Researcher: The target is the acyl-coenzyme A thioesterase THEM4 from Carboxydothermus, possibly just one domain of it, and the binder is a nanobody.

Target sequence: MNEEEKSPNYCFACGKDNPYGLKLEFSYINDEAVAEFTARPEHQGYNGVMHGGLIATLLDEAMAQWLSFNGVRAVTAEMSIKFKKPVPIGVPLTVKGKMIYKKRKIYEMEGYVFGPEEQILAFAVAKFWQTEGEK

Starting nanobody: QVQLVESGGGLVQPGGSLRLSCAASGFTFDDYRMYWVRQAPGKGPEWLSHMSPDFNIKKYTDSVKGRFTISRDNAKNTLYLQMNSLKPDDTAVYYCVAEPLARPDRVYWGQGTQVTVSS

Predicted starting complex, target first:
Amino acid sequence: MNEEEKSPNYCFACGKDNPYGLKLEFSYINDEAVAEFTARPEHQGYNGVMHGGLIATLLDEAMAQWLSFNGVRAVTAEMSIKFKKPVPIGVPLTVKGKMIYKKRKIYEMEGYVFGPEEQILAFAVAKFWQTEGEK
Amino acid sequence: QVQLVESGGGLVQPGGSLRLSCAASGFTFDDYRMYWVRQAPGKGPEWLSHMSPDFNIKKYTDSVKGRFTISRDNAKNTLYLQMNSLKPDDTAVYYCVAEPLARPDRVYWGQGTQVTVSS
Repeated sequence: MNEEEKSPNYCFACGKDNPYGLKLEFSYINDEAVAEFTARPEHQGYNGVMHGGLIATLLDEAMAQWLSFNGVRAVTAEMSIKFKKPVPIGVPLTVKGKMIYKKRKIYEMEGYVFGPEEQILAFAVAKFWQTEGEK
Repeated sequence: QVQLVESGGGLVQPGGSLRLSCAASGFTFDDYRMYWVRQAPGKGPEWLSHMSPDFNIKKYTDSVKGRFTISRDNAKNTLYLQMNSLKPDDTAVYYCVAEPLARPDRVYWGQGTQVTVSS
């Protein structure tokens, strides 16, 4: 079962055993991978704002989780990110990932970070390369 | 309140061209995926094309790929569909559809514009 085949227990993004990790927990809702997250002070880049690299981690994990929920093993091949608005520390966020297009072994994915009023704070597009999984 | 108003439809001969516009208001246009959907008489809706809010990403159904071009002007809150090499089978009401990325189950439809391709 998917829960028994969990992400590596030490994964920085979703690993439950990583003491420094983000411990993201995704659900699959309406063909999207969805997680709630509130950044802590240790996640900041500039004072009060989440580090851009950690925002990228949220986006990458959301897209990867969609693939995992759909039985696809893949690696991130490329990702482009628009940092549309600052992502404040201490503010509840919604992180989502979904597939927008598939051709052969390439999955084109979108990722989003939404603020509490559903405003988009960060947006990513990525290509994932399927390694195995669906036969 | 969300409003989508299509324009640019009309009667055109086979092989001709039309450019449809969709003026949007009442929402943050940059946060929405936009679609063109058409419905011919006696048929179900056909989702022709969509455009993500950023990175100029465009997708098309096979029936219009190469003939139709979707575009958006975020400064004018306007979506476009350039339709070339029109065929009688393209006759339909064309709708602009807006999908908020935060709430994809809550899409908004325009009232549509008629396109008729006939000799």

Where does it sit?

Modeller: On a face made mostly of strands, where the target's Y112, F114, I120, F123 and V125 lie among charged residues such as K82, K84, E108, E110 and E118. Numbering is sequential along each chain, with no antibody scheme. Every structure and binding change here comes from computation, not measurement.

Researcher: The binder's L101, in CDR3, rests against the target's Y112 and F114. Would it bind better or worse after L101→M?

Modeller: Worse, the prediction says. No reliable pose emerges. Methionine is also hydrophobic, but its longer, flexible chain may fit these rings less well than branched leucine.

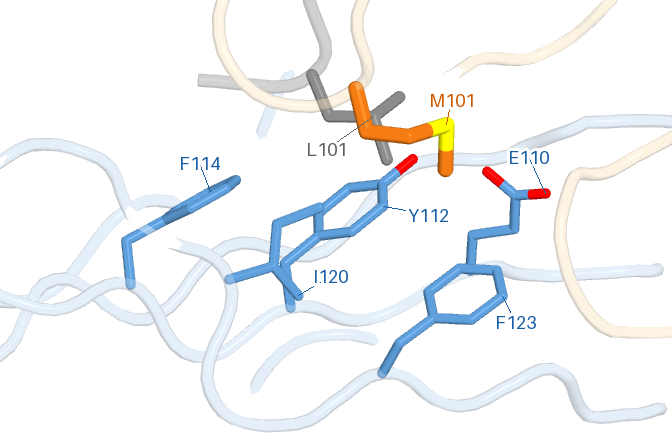
L101→M beside target Y112, F114 and F123, with the old side chain gray, the new one orange and target residues blue. Throughout, dashed lines are the polar contacts of just the one model drawn; the discussion ignores those that don't recur across predictions.

Researcher: In the binder's CDR2, K59 forms a salt bridge with target E108. Does K59→H undermine what the starting design does well?

Modeller: No, it is predicted to build on it, and this variant becomes the current lead. H59 packs against target Y101, while binder D54 loses its K84 salt bridge and its packing against K82. Ring-to-ring contact may be worth more here than a flexible lysine's charge pair.

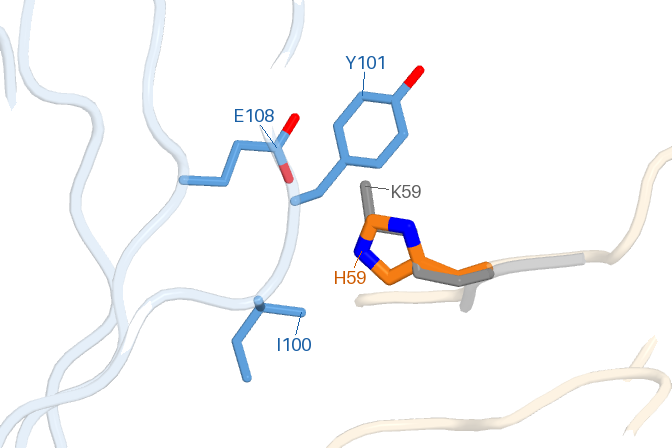
K59→H with target I100, Y101 and E108.

Researcher: Binder L101 now touches target F123 as well as Y112 and F114. Tell me what L101→M does to affinity in this background.

Modeller: It lowers predicted affinity sharply, again without a dependable pose. Leucine's shape seems to matter beyond its hydrophobicity.

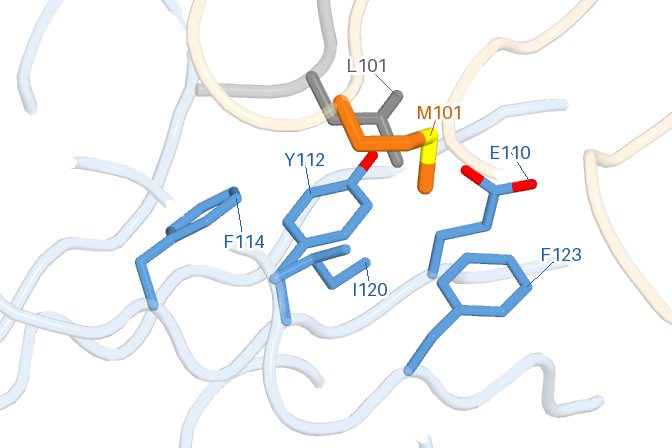
L101→M with target Y112, F114, I120 and F123.

Researcher: Binder D31, in CDR1, pairs with target K84 and touches I120, while binder R103 packs and pairs with E118. True or false: D31→L + R103→L would boost affinity.

Modeller: False; computed affinity falls steeply, and the binder cannot be placed with confidence. Leucines cannot form those salt bridges, a plausible cause, though neither substitution is tested alone.

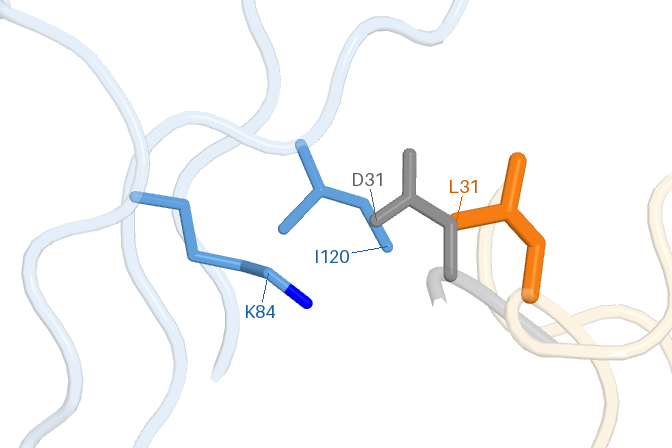
D31→L with target K84 and I120.

Researcher: Binder S52 hydrogen-bonds to target E110, and L101 lies on the aromatic patch. Better or worse after S52→T + L101→V?

Modeller: Much worse, in the prediction, with no trustworthy pose. Threonine adds a methyl group and valine shortens the reach toward the rings. Either could be responsible.

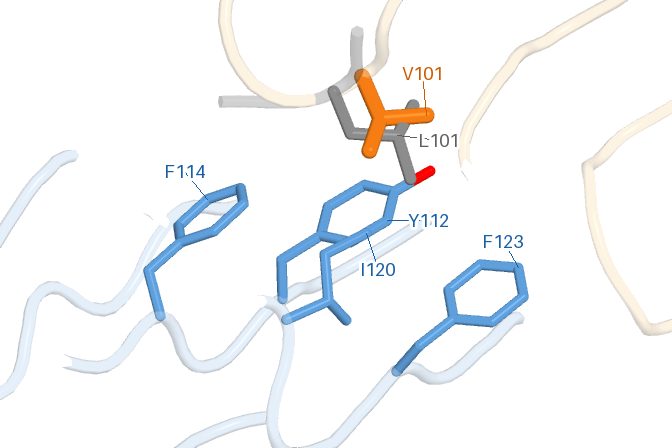
L101→V with target Y112, F114, I120 and F123.

Researcher: Binder P53 leans on target F123. Does P53→Y undermine the current lead?

Modeller: Yes, severely, by the model, which finds no convincing arrangement. Tyrosine may be too large, and replacing proline also frees a backbone that may need to stay rigid.

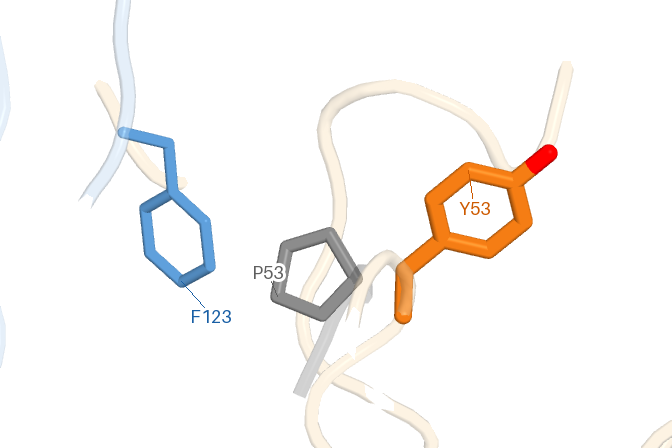
P53→Y with target F123.

Researcher: Binder A102 touches target F114 and E118, and its backbone hydrogen-bonds to K96. Tell me what A102→V does to affinity.

Modeller: It is expected to lower it greatly, and the pose becomes uncertain. Valine branches right beside the backbone, which could crowd the loop where it meets the target.

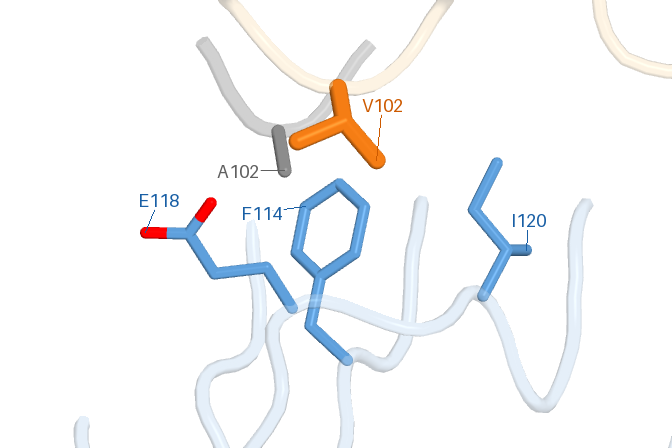
A102→V with target F114, E118 and I120.

Researcher: Back to binder S52 and its hydrogen bond to target E110. True or false: S52→Y would boost affinity.

Modeller: False; predicted affinity drops a long way, with no credible pose. Tyrosine keeps a hydroxyl, but on a large ring that probably has no room here.

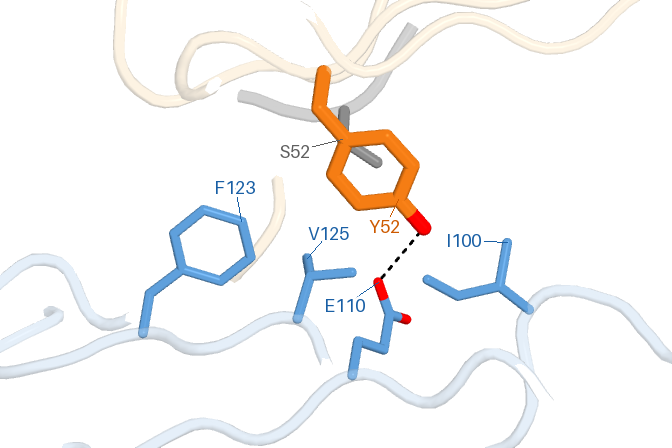
S52→Y with target I100, E110, F123 and V125.

Researcher: With binder S52 facing target E110, and L101 on Y112, F114 and F123, would binding be better or worse after S52→K + L101→M?

Modeller: Far worse, as modelled, and no pose is secure. Lysine could in principle pair with E110, but L101→M is already damaging alone, so lysine's own effect is unclear.

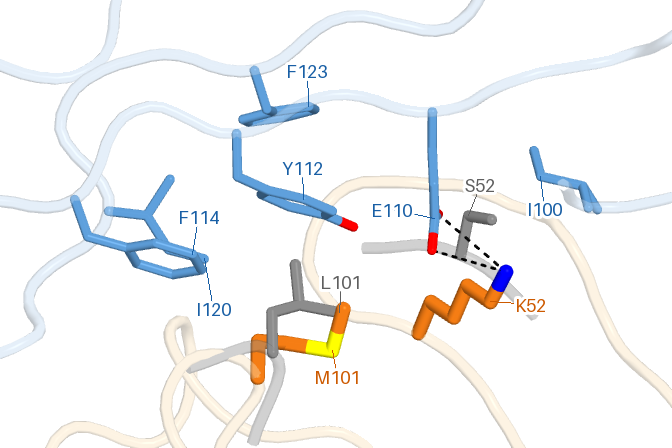
S52→K + L101→M with target E110, Y112, F114 and F123.

Researcher: Binder D54 pairs with target K82 and touches F123, and binder I57 sits against V125. Does D54→E + I57→V undermine the current lead?

Modeller: No, the prediction improves, and this becomes the current lead. E54 packs along K82 and F123 and makes its salt bridge with K84, while V57 keeps the V125 contact. Glutamate's extra carbon may let it lie along one lysine and reach the other, but the credit cannot be divided between the substitutions.

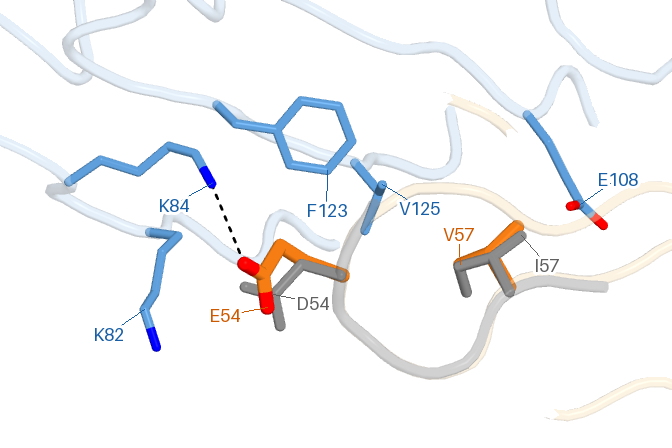
D54→E + I57→V with target K82, K84, F123 and V125.

Researcher: Binder S52 still bonds to target E110, and E54 has the contacts you just described. Tell me what S52→R + E54→L does to affinity.

Modeller: It cuts predicted affinity heavily, leaving no reliable pose. Arginine may overfill position 52, and leucine gives up the charge that pairs with K84. Both could contribute.

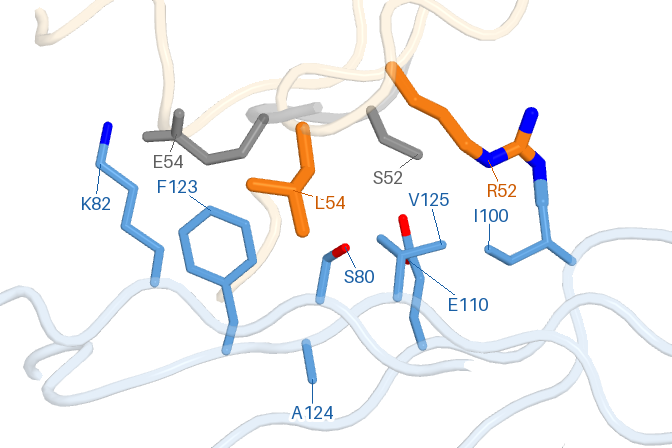
S52→R + E54→L with target K82, E110, F123 and V125.

Researcher: Binder F55 spreads over target S80, I81, K82, F123 and V125, and L101 meets Y112, F114 and F123. True or false: F55→M + L101→F would boost affinity.

Modeller: False; modelled affinity goes far down, and the placement is doubtful. One site loses a flat ring and the other gains one, so staying hydrophobic is apparently not enough. Their separate effects are unknown.

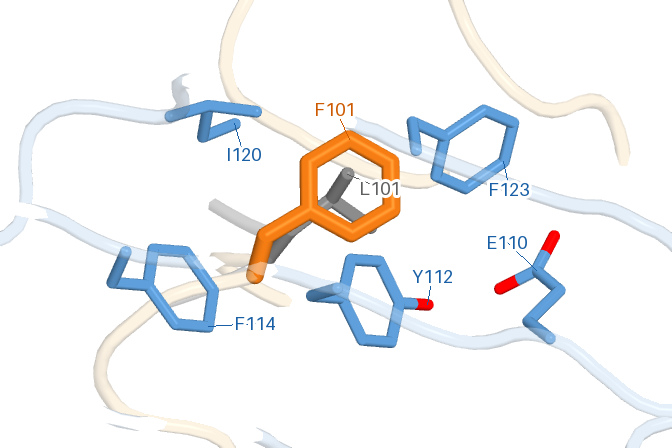
L101→F with target Y112, F114, I120 and F123.

Researcher: Would the binder do better or worse after S52→P, replacing the serine that hydrogen-bonds to target E110?

Modeller: Better, in the prediction, making this the current lead. P52 packs against target F123, and binder L101 gains contact with I120. Binder R33 loses a hydrogen bond to Y112, but also an unfavorable approach to the positive K98. The serine's hydrogen bond is evidently dispensable. Compact proline may fit where tyrosine does not, and may stiffen CDR2.

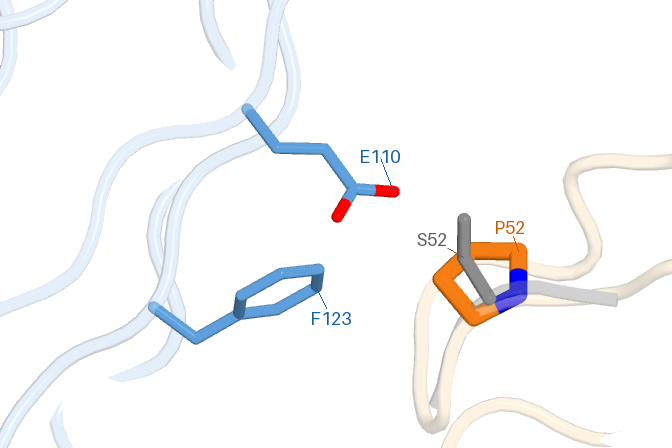
S52→P with target E110 and F123.

Researcher: Binder P104 only grazes target E32. Does P104→D undermine the current lead?

Modeller: Yes, the predicted loss is large. D104 sits near the target's negative E118, and binder R103 loses its packing and salt bridge there. R33 regains its Y112 bond but is close to K98 again. Repulsion and a loosened loop are both plausible causes.

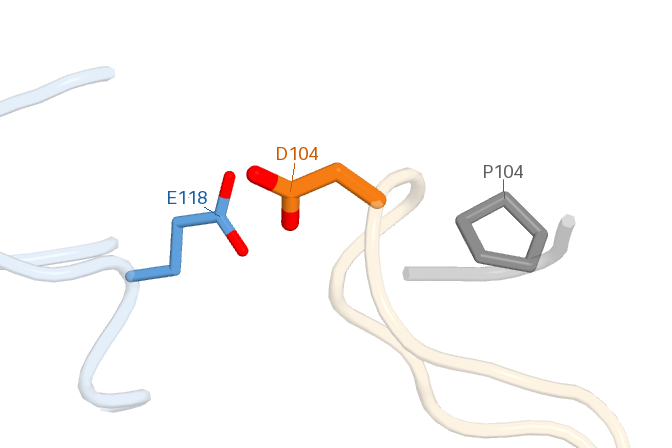
P104→D with target E118, the old binder laid onto the new pose.

Researcher: Binder D30 hydrogen-bonds to target K84 through its backbone, and L101 now touches Y112, I120 and F123. Tell me what D30→S + L101→M does to affinity.

Modeller: It lowers computed affinity substantially. S30 keeps the backbone bond, while M101 keeps Y112 and I120 but trades F123 for F114. Methionine is a suspect, given its earlier results, although removing a negative charge near K84 may also cost something.

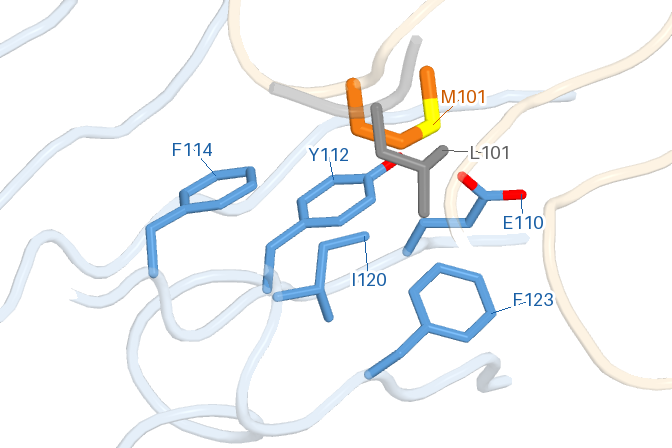
L101→M with target Y112, F114, I120 and F123.

Researcher: Binder L101 has those same partners, and A102 touches target F114 and E118. True or false: L101→M + A102→F would boost affinity.

Modeller: False; predicted affinity goes down. M101 again swaps F123 for F114. F102 keeps alanine's contacts, adds packing on target T94 and K96, and bonds to K96 through its backbone, while binder R103 stops packing on E118. The added contacts do not rescue this variant, but a pose survives, so position 102 may have room for a ring.

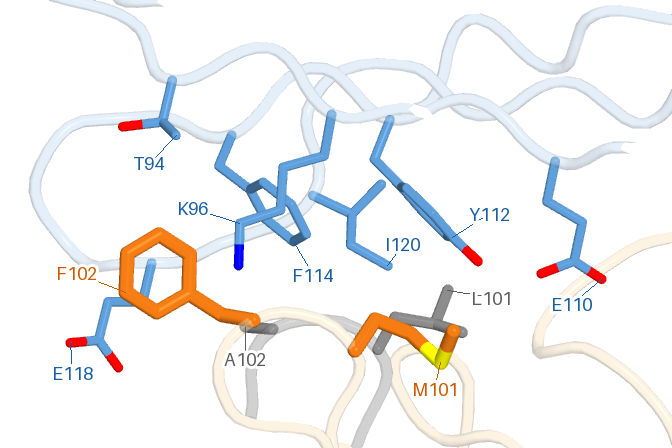
L101→M + A102→F with target T94, K96, Y112, F114 and E118.

Researcher: Binder P104 just brushes target E32. Better or worse after P104→S?

Modeller: Worse, the model suggests. S104 makes no lasting contact with the target, and so small a change in contacts explains little. Since a neutral replacement also loses ground, proline probably helps by shaping CDR3.

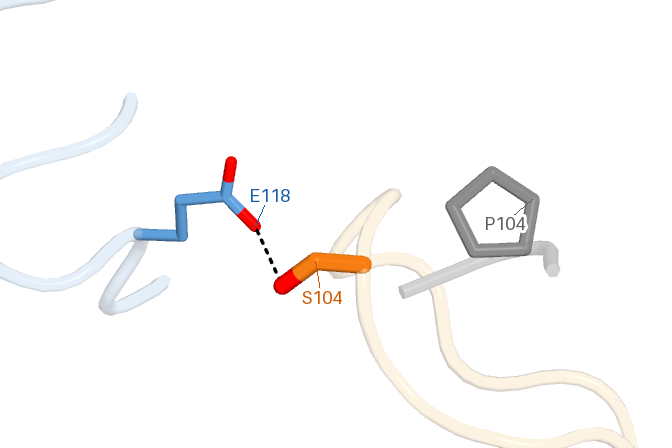
P104→S with target E118, the old binder laid onto the new pose.

Researcher: Binder F55 covers target S80, I81, K82, F123 and V125, while H59 packs on Y101 and now hydrogen-bonds to E108. Does F55→Q + H59→G undermine the current lead?

Modeller: Yes, predicted binding suffers greatly, and no firm pose remains. Polar glutamine replaces a broad hydrophobic ring and glycine removes a side chain altogether, so either could explain it.

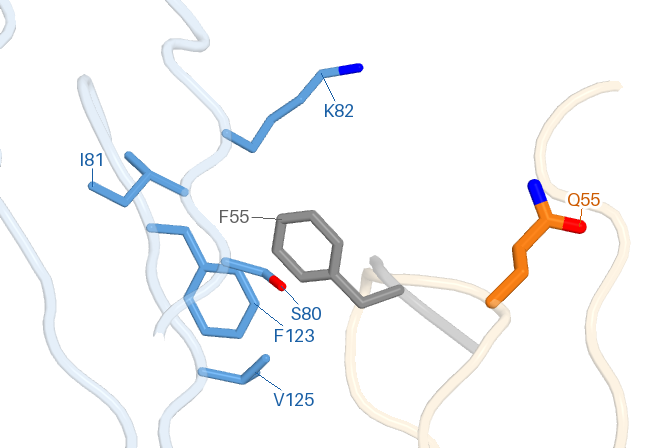
F55→Q with target S80, I81, K82, F123 and V125, the variant laid onto the earlier design's pose.

Researcher: Which design is best overall?

Modeller: The one carrying S52→P + D54→E + I57→V + K59→H, all in CDR2. It is predicted to bind far better than the start, with a confidently modelled interface.

Final sequence: QVQLVESGGGLVQPGGSLRLSCAASGFTFDDYRMYWVRQAPGKGPEWLSHMPPEFNVKHYTDSVKGRFTISRDNAKNTLYLQMNSLKPDDTAVYYCVAEPLARPDRVYWGQGTQVTVSS

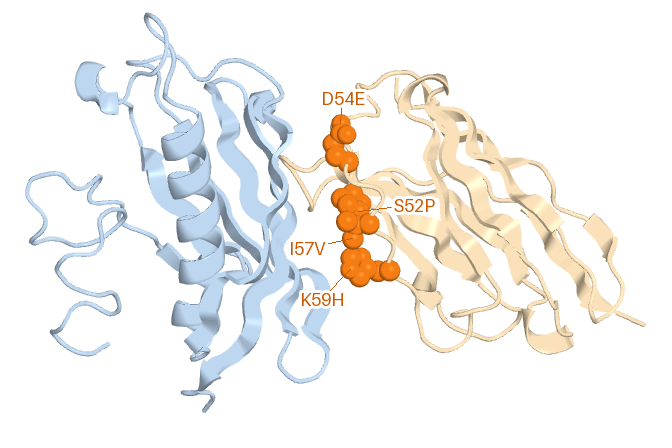
The final complex, with the target pale blue, the binder pale orange and side chains that differ from the start as orange spheres.

Researcher: What does this target want from a binder?

Modeller: The predictions favor closely fitted hydrophobic side chains around the target's F123: binder prolines at 52 and 53, phenylalanine at 55, and leucine at 101, which also meets Y112 and I120. Binder V57 covers V125, A102 meets F114, and histidine at 59 serves both Y101 and E108.

Around that core they favor complementary charges, with binder D31 and E54 facing K84, R33 facing E110, and R103 facing E118. Support for these, and for F55, comes from contacts and combined substitutions, so their individual worth is less certain.

They disfavor tyrosine at 52 or 53, methionine at 101, valine at 102, and replacing the proline at 104, especially with an acid close to the target's E118.